Engineer: How does the starting minibinder sit on this RNA 2',3'-cyclic phosphodiesterase from Candidatus Firestonebacteria?

Target: MRLFIAIHLSEEIKSKVEQTIVSLKTANADVKWINKEALHLTLKFLGDTDKSRVKGIIPMLSEIAKASKPFTIITGKLGAFPEIEKPKVLFSGFSSGKDETIALSKKIDEMLVKAAFKREEKPFNPHITLGRCRSVTNISKLSESLLNTVFPEIKQKVEAFYLVKSELVGNTVGYKDLAEFKLKNSSL

Starting binder: QFQFLSEEEEERLYREARRQIRRAWRRFLRSSASSAAAAAALSGKASKSQLEELWWNFLYEVFANDKLVASFIYLFGNNEGLAFHRFVDDLVNQ

Folding the sequences together gives this model.
């Protein structure tokens, strides 16, 4: 099974991402824009996980959730990887809730290392992918649009995280929630 | 519509996705052979920083093809910064 752990984004954030994409399309760059169904905030990539291991990790994830308080994320500025002048991947960052997201990701990683999952050794940078550049067509215009476009600060209360299965279906990736983990004192 | 796959079908799709990305990577390196980094990678001598340089340019090859994008996300997730290290460990260093 191909598994990861994620926070689901609110409909308000998803709607604003779609509006921002419409604005960025005016640069006429060659971009494959994100599909709404693929909008999530990944906390830990598990990769190829044997089905028998899933039963063992659910109680561990439940214990992390019970020990973690809900927190607020606020969307931030637009950016690009590897850099805004040479965009390959377009994203929205966070102006608030990044430290809490990183802390939750680290707790999950440290617990799952005890279950023989690979440690994530590189810095985690929470972001929302907007699109992926397919060529250098109009990249300078795209970079200018990224710098000049104001992405609104939208709040979301994070009250749960999810164990998600990805499946390869033709030329697309499908996603299914296998479990929900409500944070301590969540209203969910 | 999302469907439940058998373990055998998931394993077949996983192996196929790996093969597709590895083939695309090798084609990219050959087409970039004028680059010192690509030459080093073809000889198995590239540093991690040379592989990272090649990686960001390789992503245009991946993103230009809907099947390669899907295979890439399926194999390495949608965090492209972290996907580089997974790609190197899983497909380059094996």
């Amino acid at each position: 099974m191909r598994l990861f752990i994620a926070i689901h984004l609110s409909e308000e954030i998803k709607s604003k991402v779609e509006q921002t994409i419409v604005s960025l399309k005016t640069a006429n760059a060659d971009v494959k824009w994100i599909n709404k169904e693929a909008l999530h905030l990944t906390l830990k990539f598990l990769g190829d996980t044997d089905k028998s291991r899933v039963k063992g990790i659910i109680p561990m994830l439940s214990e992390i959730a019970k020990a973690s308080k809900p927190f607020t994320i606020i969307t931030g500025k637009l950016g690009a990887f590897p850099e805004i002048e040479k965009p390959k991947v377009l994203f929205s960052g966070f102006s608030s809730g990044k430290d809490e997201t990183i802390a939750l990701s680290k707790k999950i990683d440290e617990m799952l290392v005890k279950a023989a999952f690979k440690r994530e050794e590189k810095p985690f940078n929470p972001h929302i992918t907007l699109g992926r550049c397919r060529s250098v067509t109009n990249i300078s215009k795209l970079s200018e649009s990224l710098l000049n476009t104001v992405f609104p600060e939208i709040k979301q209360k994070v009250e749960a995280f999810y164990l998600v299965k990805s499946e390869l279906v033709g030329n697309t990736v499908g996603y299914k929630d296998l479990a929900e983990f409500k944070l301590k004192n969540s209203s969910l | 519509q999302f469907q439940f796959l058998s373990e055998e079908e998931e394993e077949r799709l996983y192996r196929e996705a790996r093969r597709q990305i590895r083939r695309a990577w090798r084609r990219f390196l050959r087409s970039s052979a004028s680059s010192a980094a690509a030459a080093a990678a073809l000889s198995g001598k590239a540093s991690k920083s040379q592989l990272e340089e090649l990686w960001w340019n390789f992503l245009y090859e991946v993103f230009a093809n809907d099947k390669l994008v899907a295979s890439f996300i399926y194999l390495f997730g949608n965090n492209e910064g972290l996907a580089f290290h997974r790609f190197v460990d899983d497909l380059v260093n094996q």

Analyst: All structures and binding effects here are computed, not measured. The binder's third helix lays Trp56, Tyr60 and Phe63 against the target around Lys88 and Cys133. Its fourth helix sets Tyr74 against target Arg2 and the Ser166 to Leu168 strand. Binder Asp66, Glu80 and Arg86 form salt bridges with target Lys32, Arg132 and Glu120, respectively.

Engineer: What do Y74W and N78D do?

Analyst: They give a predicted gain, and this variant becomes the parent sequence. Binder Trp74 keeps the tyrosine's contacts and adds a hydrogen bond to the backbone of target Ser166. Binder Asp78 still hydrogen-bonds to target Thr42 and now also to His40, plausibly because a carboxylate is a good acceptor. Either mutation could be responsible.

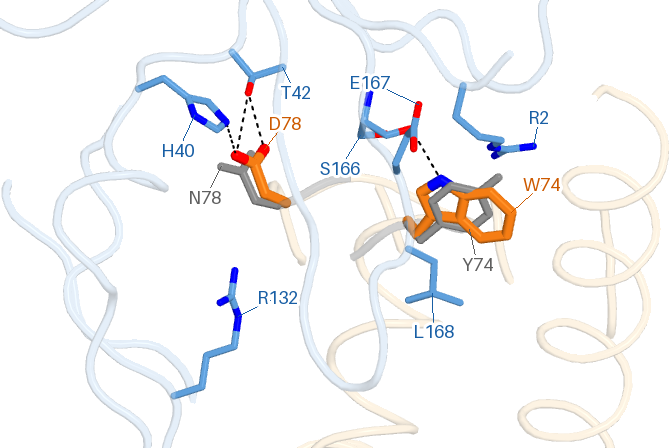
Y74W and N78D near target Arg2, His40, Thr42 and Ser166, with old side chains gray, new ones orange and target residues blue. Each close-up shows one of several predicted models, with close polar atoms joined by dashes; the text follows the consensus of the predictions, so the two can differ.

Engineer: What about F63L with V69L?

Analyst: Predicted binding is about level, so the parent sequence stays. Binder Phe63 rests on target Val89 and Arg132 through Arg134, whereas the smaller leucine finds no steady partner. Binder residue 69 moves from target Lys32 to Arg132, which binder Ile73 stops touching. Either the ring is dispensable or Leu69 compensates.

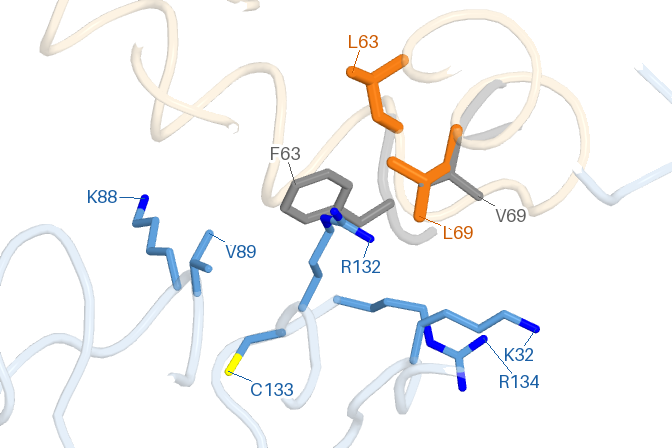
F63L and V69L near target Lys32, Val89 and Arg132.

Engineer: And F63W with R86Q?

Analyst: That pair brings a predicted loss and is dropped. Binder Trp63 covers much the same patch, trading target Arg134 for Lys88. Binder Gln86 still touches target Phe45 but, being neutral, loses the salt bridge to Glu120. That may be the cost, though the bulkier ring could also contribute.

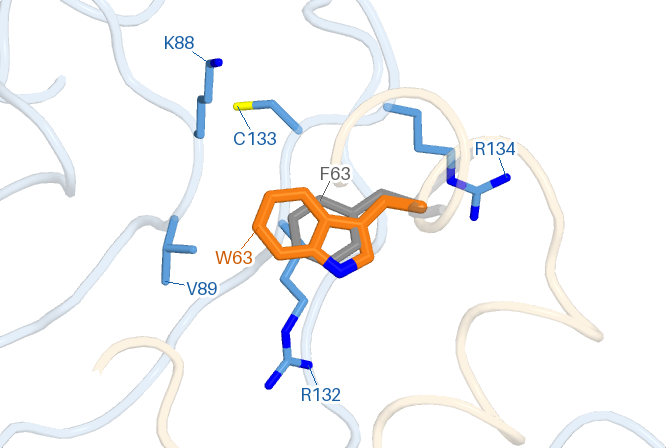
F63W beside target Lys88, Val89, Arg132 and Cys133.

Engineer: How do F4W and D78Y fare?

Analyst: The prediction is a loss, so neither is kept. Binder Trp4 adds target Leu178 to its neighbours. Binder Tyr78 gives up the hydrogen bonds to target His40 and Thr42, instead leaning on His40 and bonding to Tyr175. I would infer that this polar site prefers a small acceptor, but the mutations aren't separated.

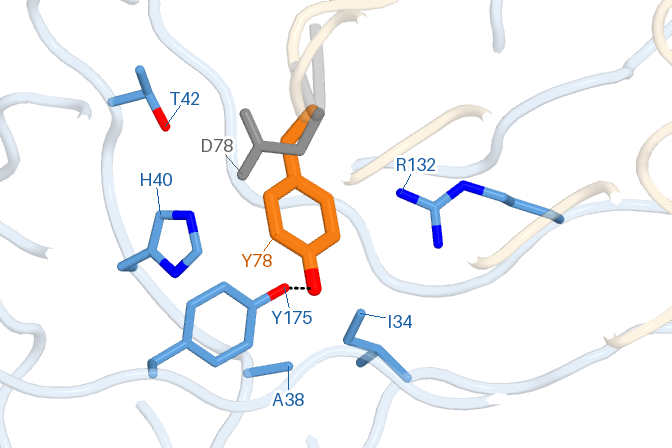
D78Y near target His40, Thr42 and Tyr175.

Engineer: Suppose we combine L5A, N57L, D66G and E80F?

Analyst: A large predicted loss rules that out. The variant has no reliable placement, so only the old contacts can guide us. Binder Leu5 and Asn57 merely graze the target, but Asp66 and Glu80 pair with target Lys32 and Arg132. Removing both acids is a likely cause, and glycine may also loosen the fourth helix.

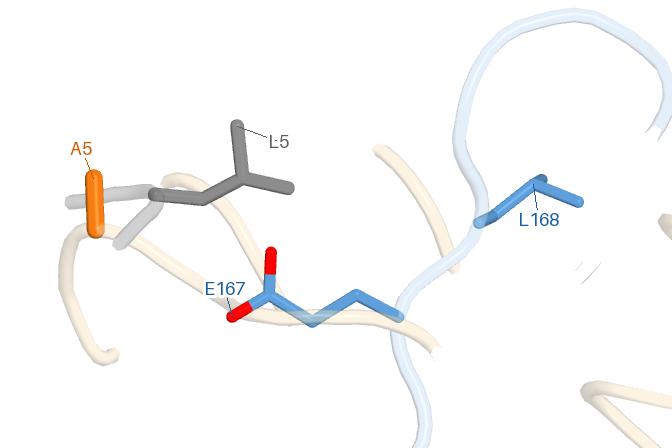
L5A near target Glu167 and Leu168, with the variant overlaid on the parent pose.

Engineer: What happens with W56Y, F63D, K67M and N79L?

Analyst: The predicted loss is large, with no dependable pose, and the parent sequence stands. Binder Trp56 normally covers target Phe81, Pro82 and Lys88, and tyrosine offers less surface. Aspartate at binder position 63 would put a charge near target Val89, which may be costlier than leucine. Binder Lys67 and Asn79 make little contact to begin with.

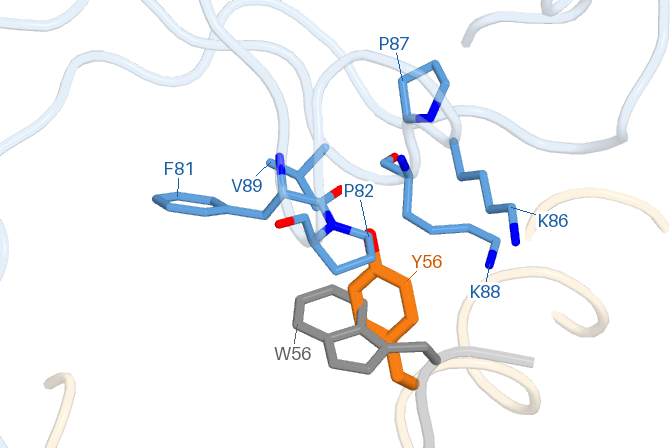
W56Y near target Phe81, Pro82 and Lys88, with the variant overlaid on the parent pose.

Engineer: And L5S, L75M, E80S and R86E?

Analyst: These are discarded after a large predicted loss that leaves the pose uncertain. Binder Ser80 cannot form a salt bridge with target Arg132, and binder Glu86 would face a like charge in target Glu120. Those seem likelier causes than replacing binder Leu5, a marginal contact, or Leu75, which bonds to target Arg2 through its backbone.

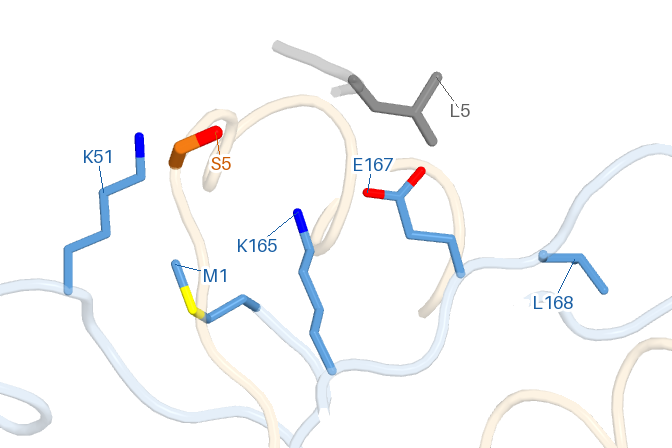
L5S near target Glu167 and Leu168, with the variant superimposed on the parent pose.

Engineer: Does F63Y with S71I change anything?

Analyst: There is no clear predicted change, and the parent sequence is retained. Binder Tyr63 touches the same residues as phenylalanine, with no new hydrogen bond from its hydroxyl. Binder Ile71 settles against target Leu168, which serine only brushes, but that greasy contact brings no evident benefit.

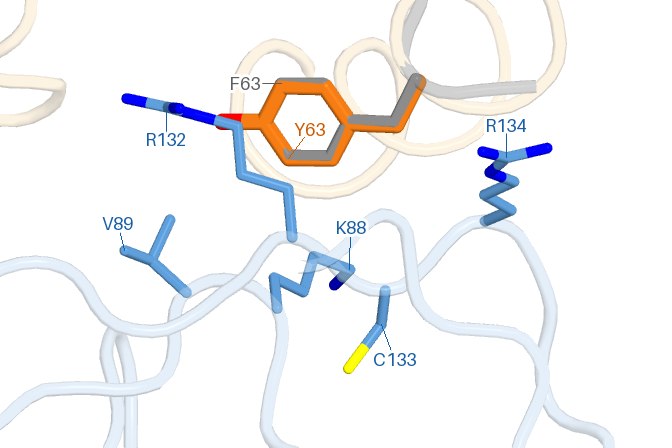
F63Y beside target Val89, Arg132, Cys133 and Arg134.

Engineer: What of Q3F and D89I?

Analyst: They come out roughly even in the prediction and aren't adopted. Binder Phe3 gains contact with target Glu167 and Gly174 through Lys176, while binder Phe2 and Phe4 lose hold of Lys176, so the rings seem to take turns. Binder Ile89 gives up aspartate's salt bridge to target Lys118 with no obvious net cost.

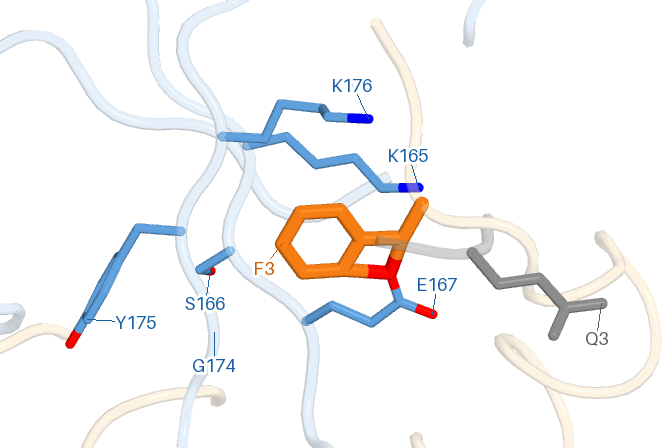
Q3F near target Glu167, Tyr175 and Lys176, with the old binder overlaid on the new pose.

Engineer: How about L5N, E7D, G81E and L82Q?

Analyst: Together they yield a predicted gain and form the new parent sequence. Binder Asn5 makes a backbone hydrogen bond to target Glu167, and binder Asp7 turns a faint contact with target Lys51 into a salt bridge. Binder Glu81 reaches target Phe81, where glycine has no steady contact. Binder Gln82 keeps leucine's neighbours, target Glu120 and Lys122, and adds a hydrogen bond to the Lys122 backbone. Polar side chains seem to suit these charged surroundings, though none can be credited alone.

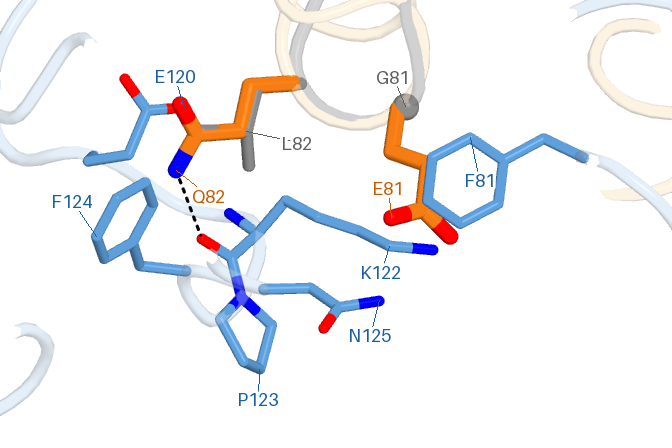
L82Q and G81E near target Phe81, Glu120 and Lys122.

Engineer: What comes of Q3K, A70Y, I73D and E81Q?

Analyst: A large predicted loss, so they are set aside. Binder Asp73 gains a salt bridge to target Arg132, but loses isoleucine's nonpolar contact with Val173, which binder Tyr70 now touches. Binder Gln81 leaves target Phe81, and binder Lys3 remains peripheral. Burying a charge or crowding alanine's spot might outweigh the new ion pair.

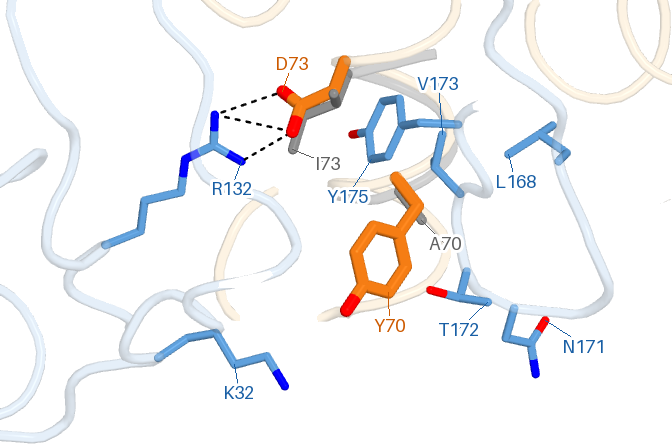
A70Y and I73D near target Arg132, Asn171, Thr172 and Val173.

Engineer: And L13Q, Y60I, E81D and R86Y?

Analyst: The predicted result is essentially unchanged, and the parent sequence holds. Binder Ile60 loses tyrosine's hydrogen bond to the target Pro87 backbone and its contact with Arg134 through Val136. New bonds may offset that: binder Gln13 reaches the target Leu168 backbone, and binder Asp81 pairs with target Lys122. Binder Tyr86 replaces the salt bridge with hydrogen bonds to target Glu120 and the Phe45 backbone.

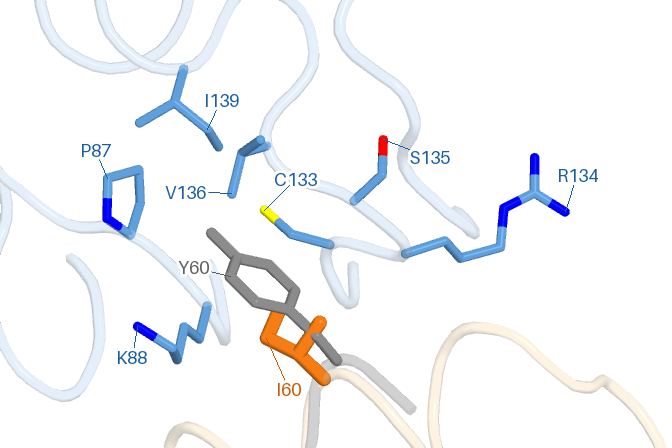
Y60I near target Pro87, Lys88, Cys133 and Arg134.

Engineer: Where do E10Y, V69Y, I73W and W74Q lead?

Analyst: To a large predicted loss, and they aren't kept. The binder shifts, and its Gln74 holds none of tryptophan's contacts with target Arg2 or the Ser166 strand. Binder Trp73 moves to Arg2, leaving target Arg132 to binder Tyr69, while binder Tyr10 loses the bond to the target Met1 backbone. Reshaping positions 73 and 74 probably unseats the fourth helix.

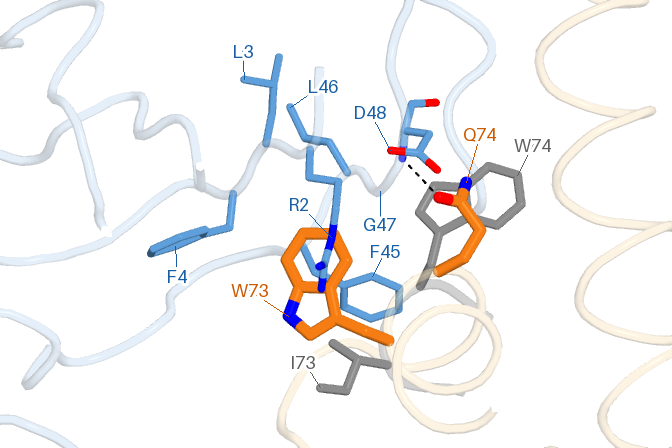
W74Q and I73W near target Arg2, Phe4 and Phe45, with the old binder overlaid on the new pose.

Engineer: What do Y14N, D66L, L75V and F76Y do?

Analyst: The models give a large loss and no trustworthy pose, so the parent sequence continues. Binder Tyr14 and Leu75 both engage target Arg2, and leucine at 66 cannot pair with target Lys32. Binder Phe76 only skims target Phe45. Disturbing the Arg2 and Lys32 sites together could explain it.

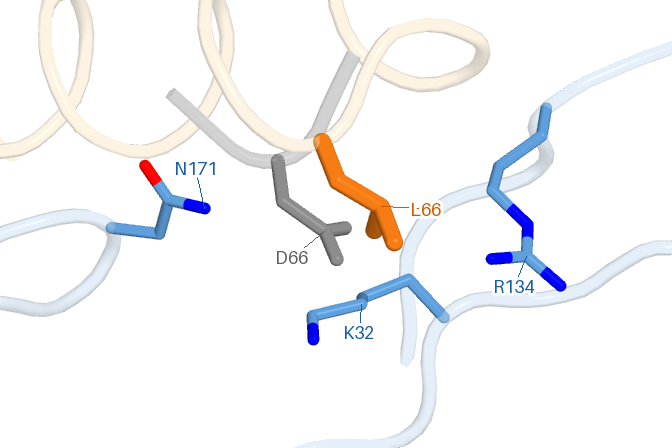
D66L near target Lys32 and Asn171, with the variant superimposed on the parent pose.

Engineer: What about W74Y with H85D?

Analyst: Neither a gain nor a loss is predicted, and the parent sequence remains. Binder Tyr74 loses the Ser166 hydrogen bond and the Val173 contact on the target but keeps the rest. Binder Asp85 touches target Lys122 as histidine does. Unless it compensates, either ring serves at 74, which hints that Asp78 matters in the earlier gain.

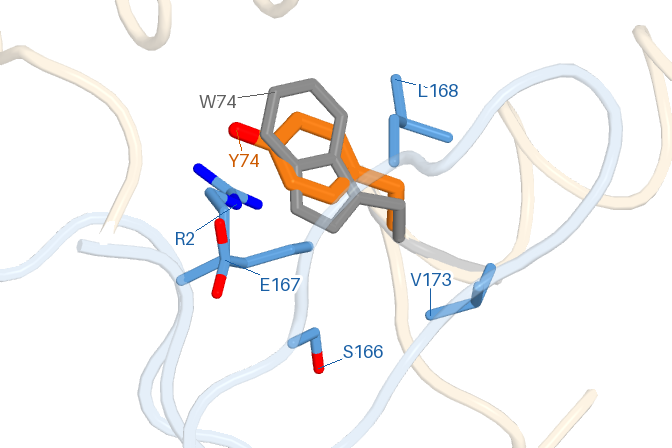
W74Y beside target Arg2, Ser166, Leu168 and Val173.

Engineer: And E10G, L13K, A64E and E81K?

Analyst: They are rejected on a large predicted loss, with no settled pose. Binder Glu10 normally bonds to the target Met1 backbone, and glycine could weaken its helix. Binder Lys81 might be repelled by target Lys122, while binder Leu13 and Ala64 have little contact to lose. The old contacts don't single out a cause.

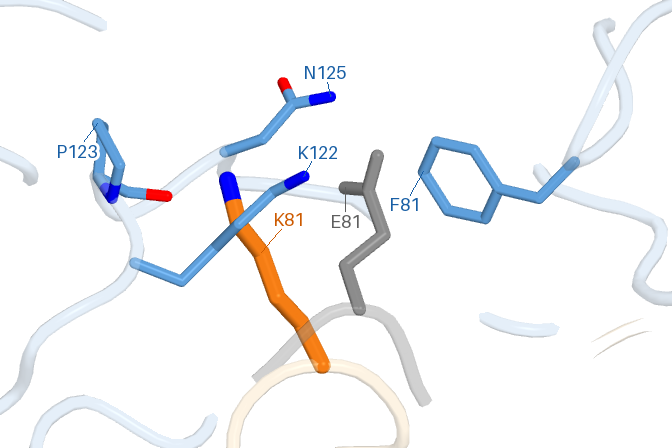
E81K near target Phe81 and Lys122, with the variant overlaid on the parent pose.

Engineer: Which design is best overall?

Analyst: The one carrying L5N, E7D, Y74W, N78D, G81E and L82Q, a predicted gain over the start with a confidently modelled interface.

Final binder: QFQFNSDEEEERLYREARRQIRRAWRRFLRSSASSAAAAAALSGKASKSQLEELWWNFLYEVFANDKLVASFIWLFGDNEEQAFHRFVDDLVNQ

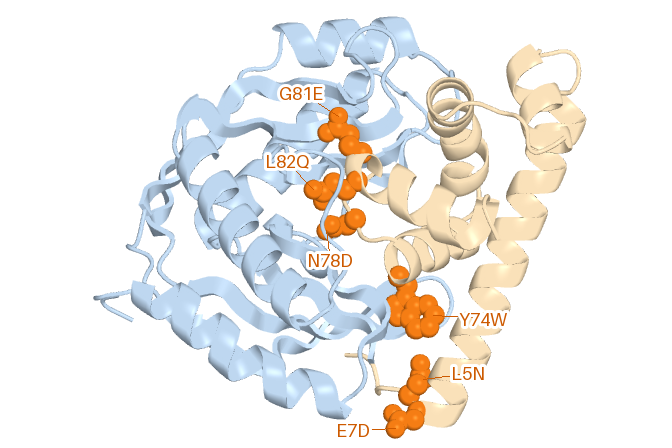
The final complex, with the target pale blue, the binder pale orange and side chains that differ from the start as orange spheres.

Engineer: So what does this target want from a binder?

Analyst: The predictions favor an aromatic ring at binder position 74 against target Arg2 and the Ser166 strand, with small Ala70 and nonpolar Ile73 nearby, and Trp56 over target Phe81 and Pro82. They favor acids at binder positions 66, 78 and 80, facing target Lys32, His40 and Arg132, and a hydrogen-bond donor with long reach, arginine or tyrosine, at 86 for target Glu120. Polar residues at binder positions 5, 7, 81 and 82 help as a group, while 60 and 63 appear to tolerate some nonpolar replacements.

Since mutations always come in combination, the warnings are inferences too. Avoid stripping those acids, putting a charge at binder position 63 or 73, setting an acid opposite target Glu120, or removing the ring at 74. Extra bulk or a new contact does not by itself promise a predicted gain.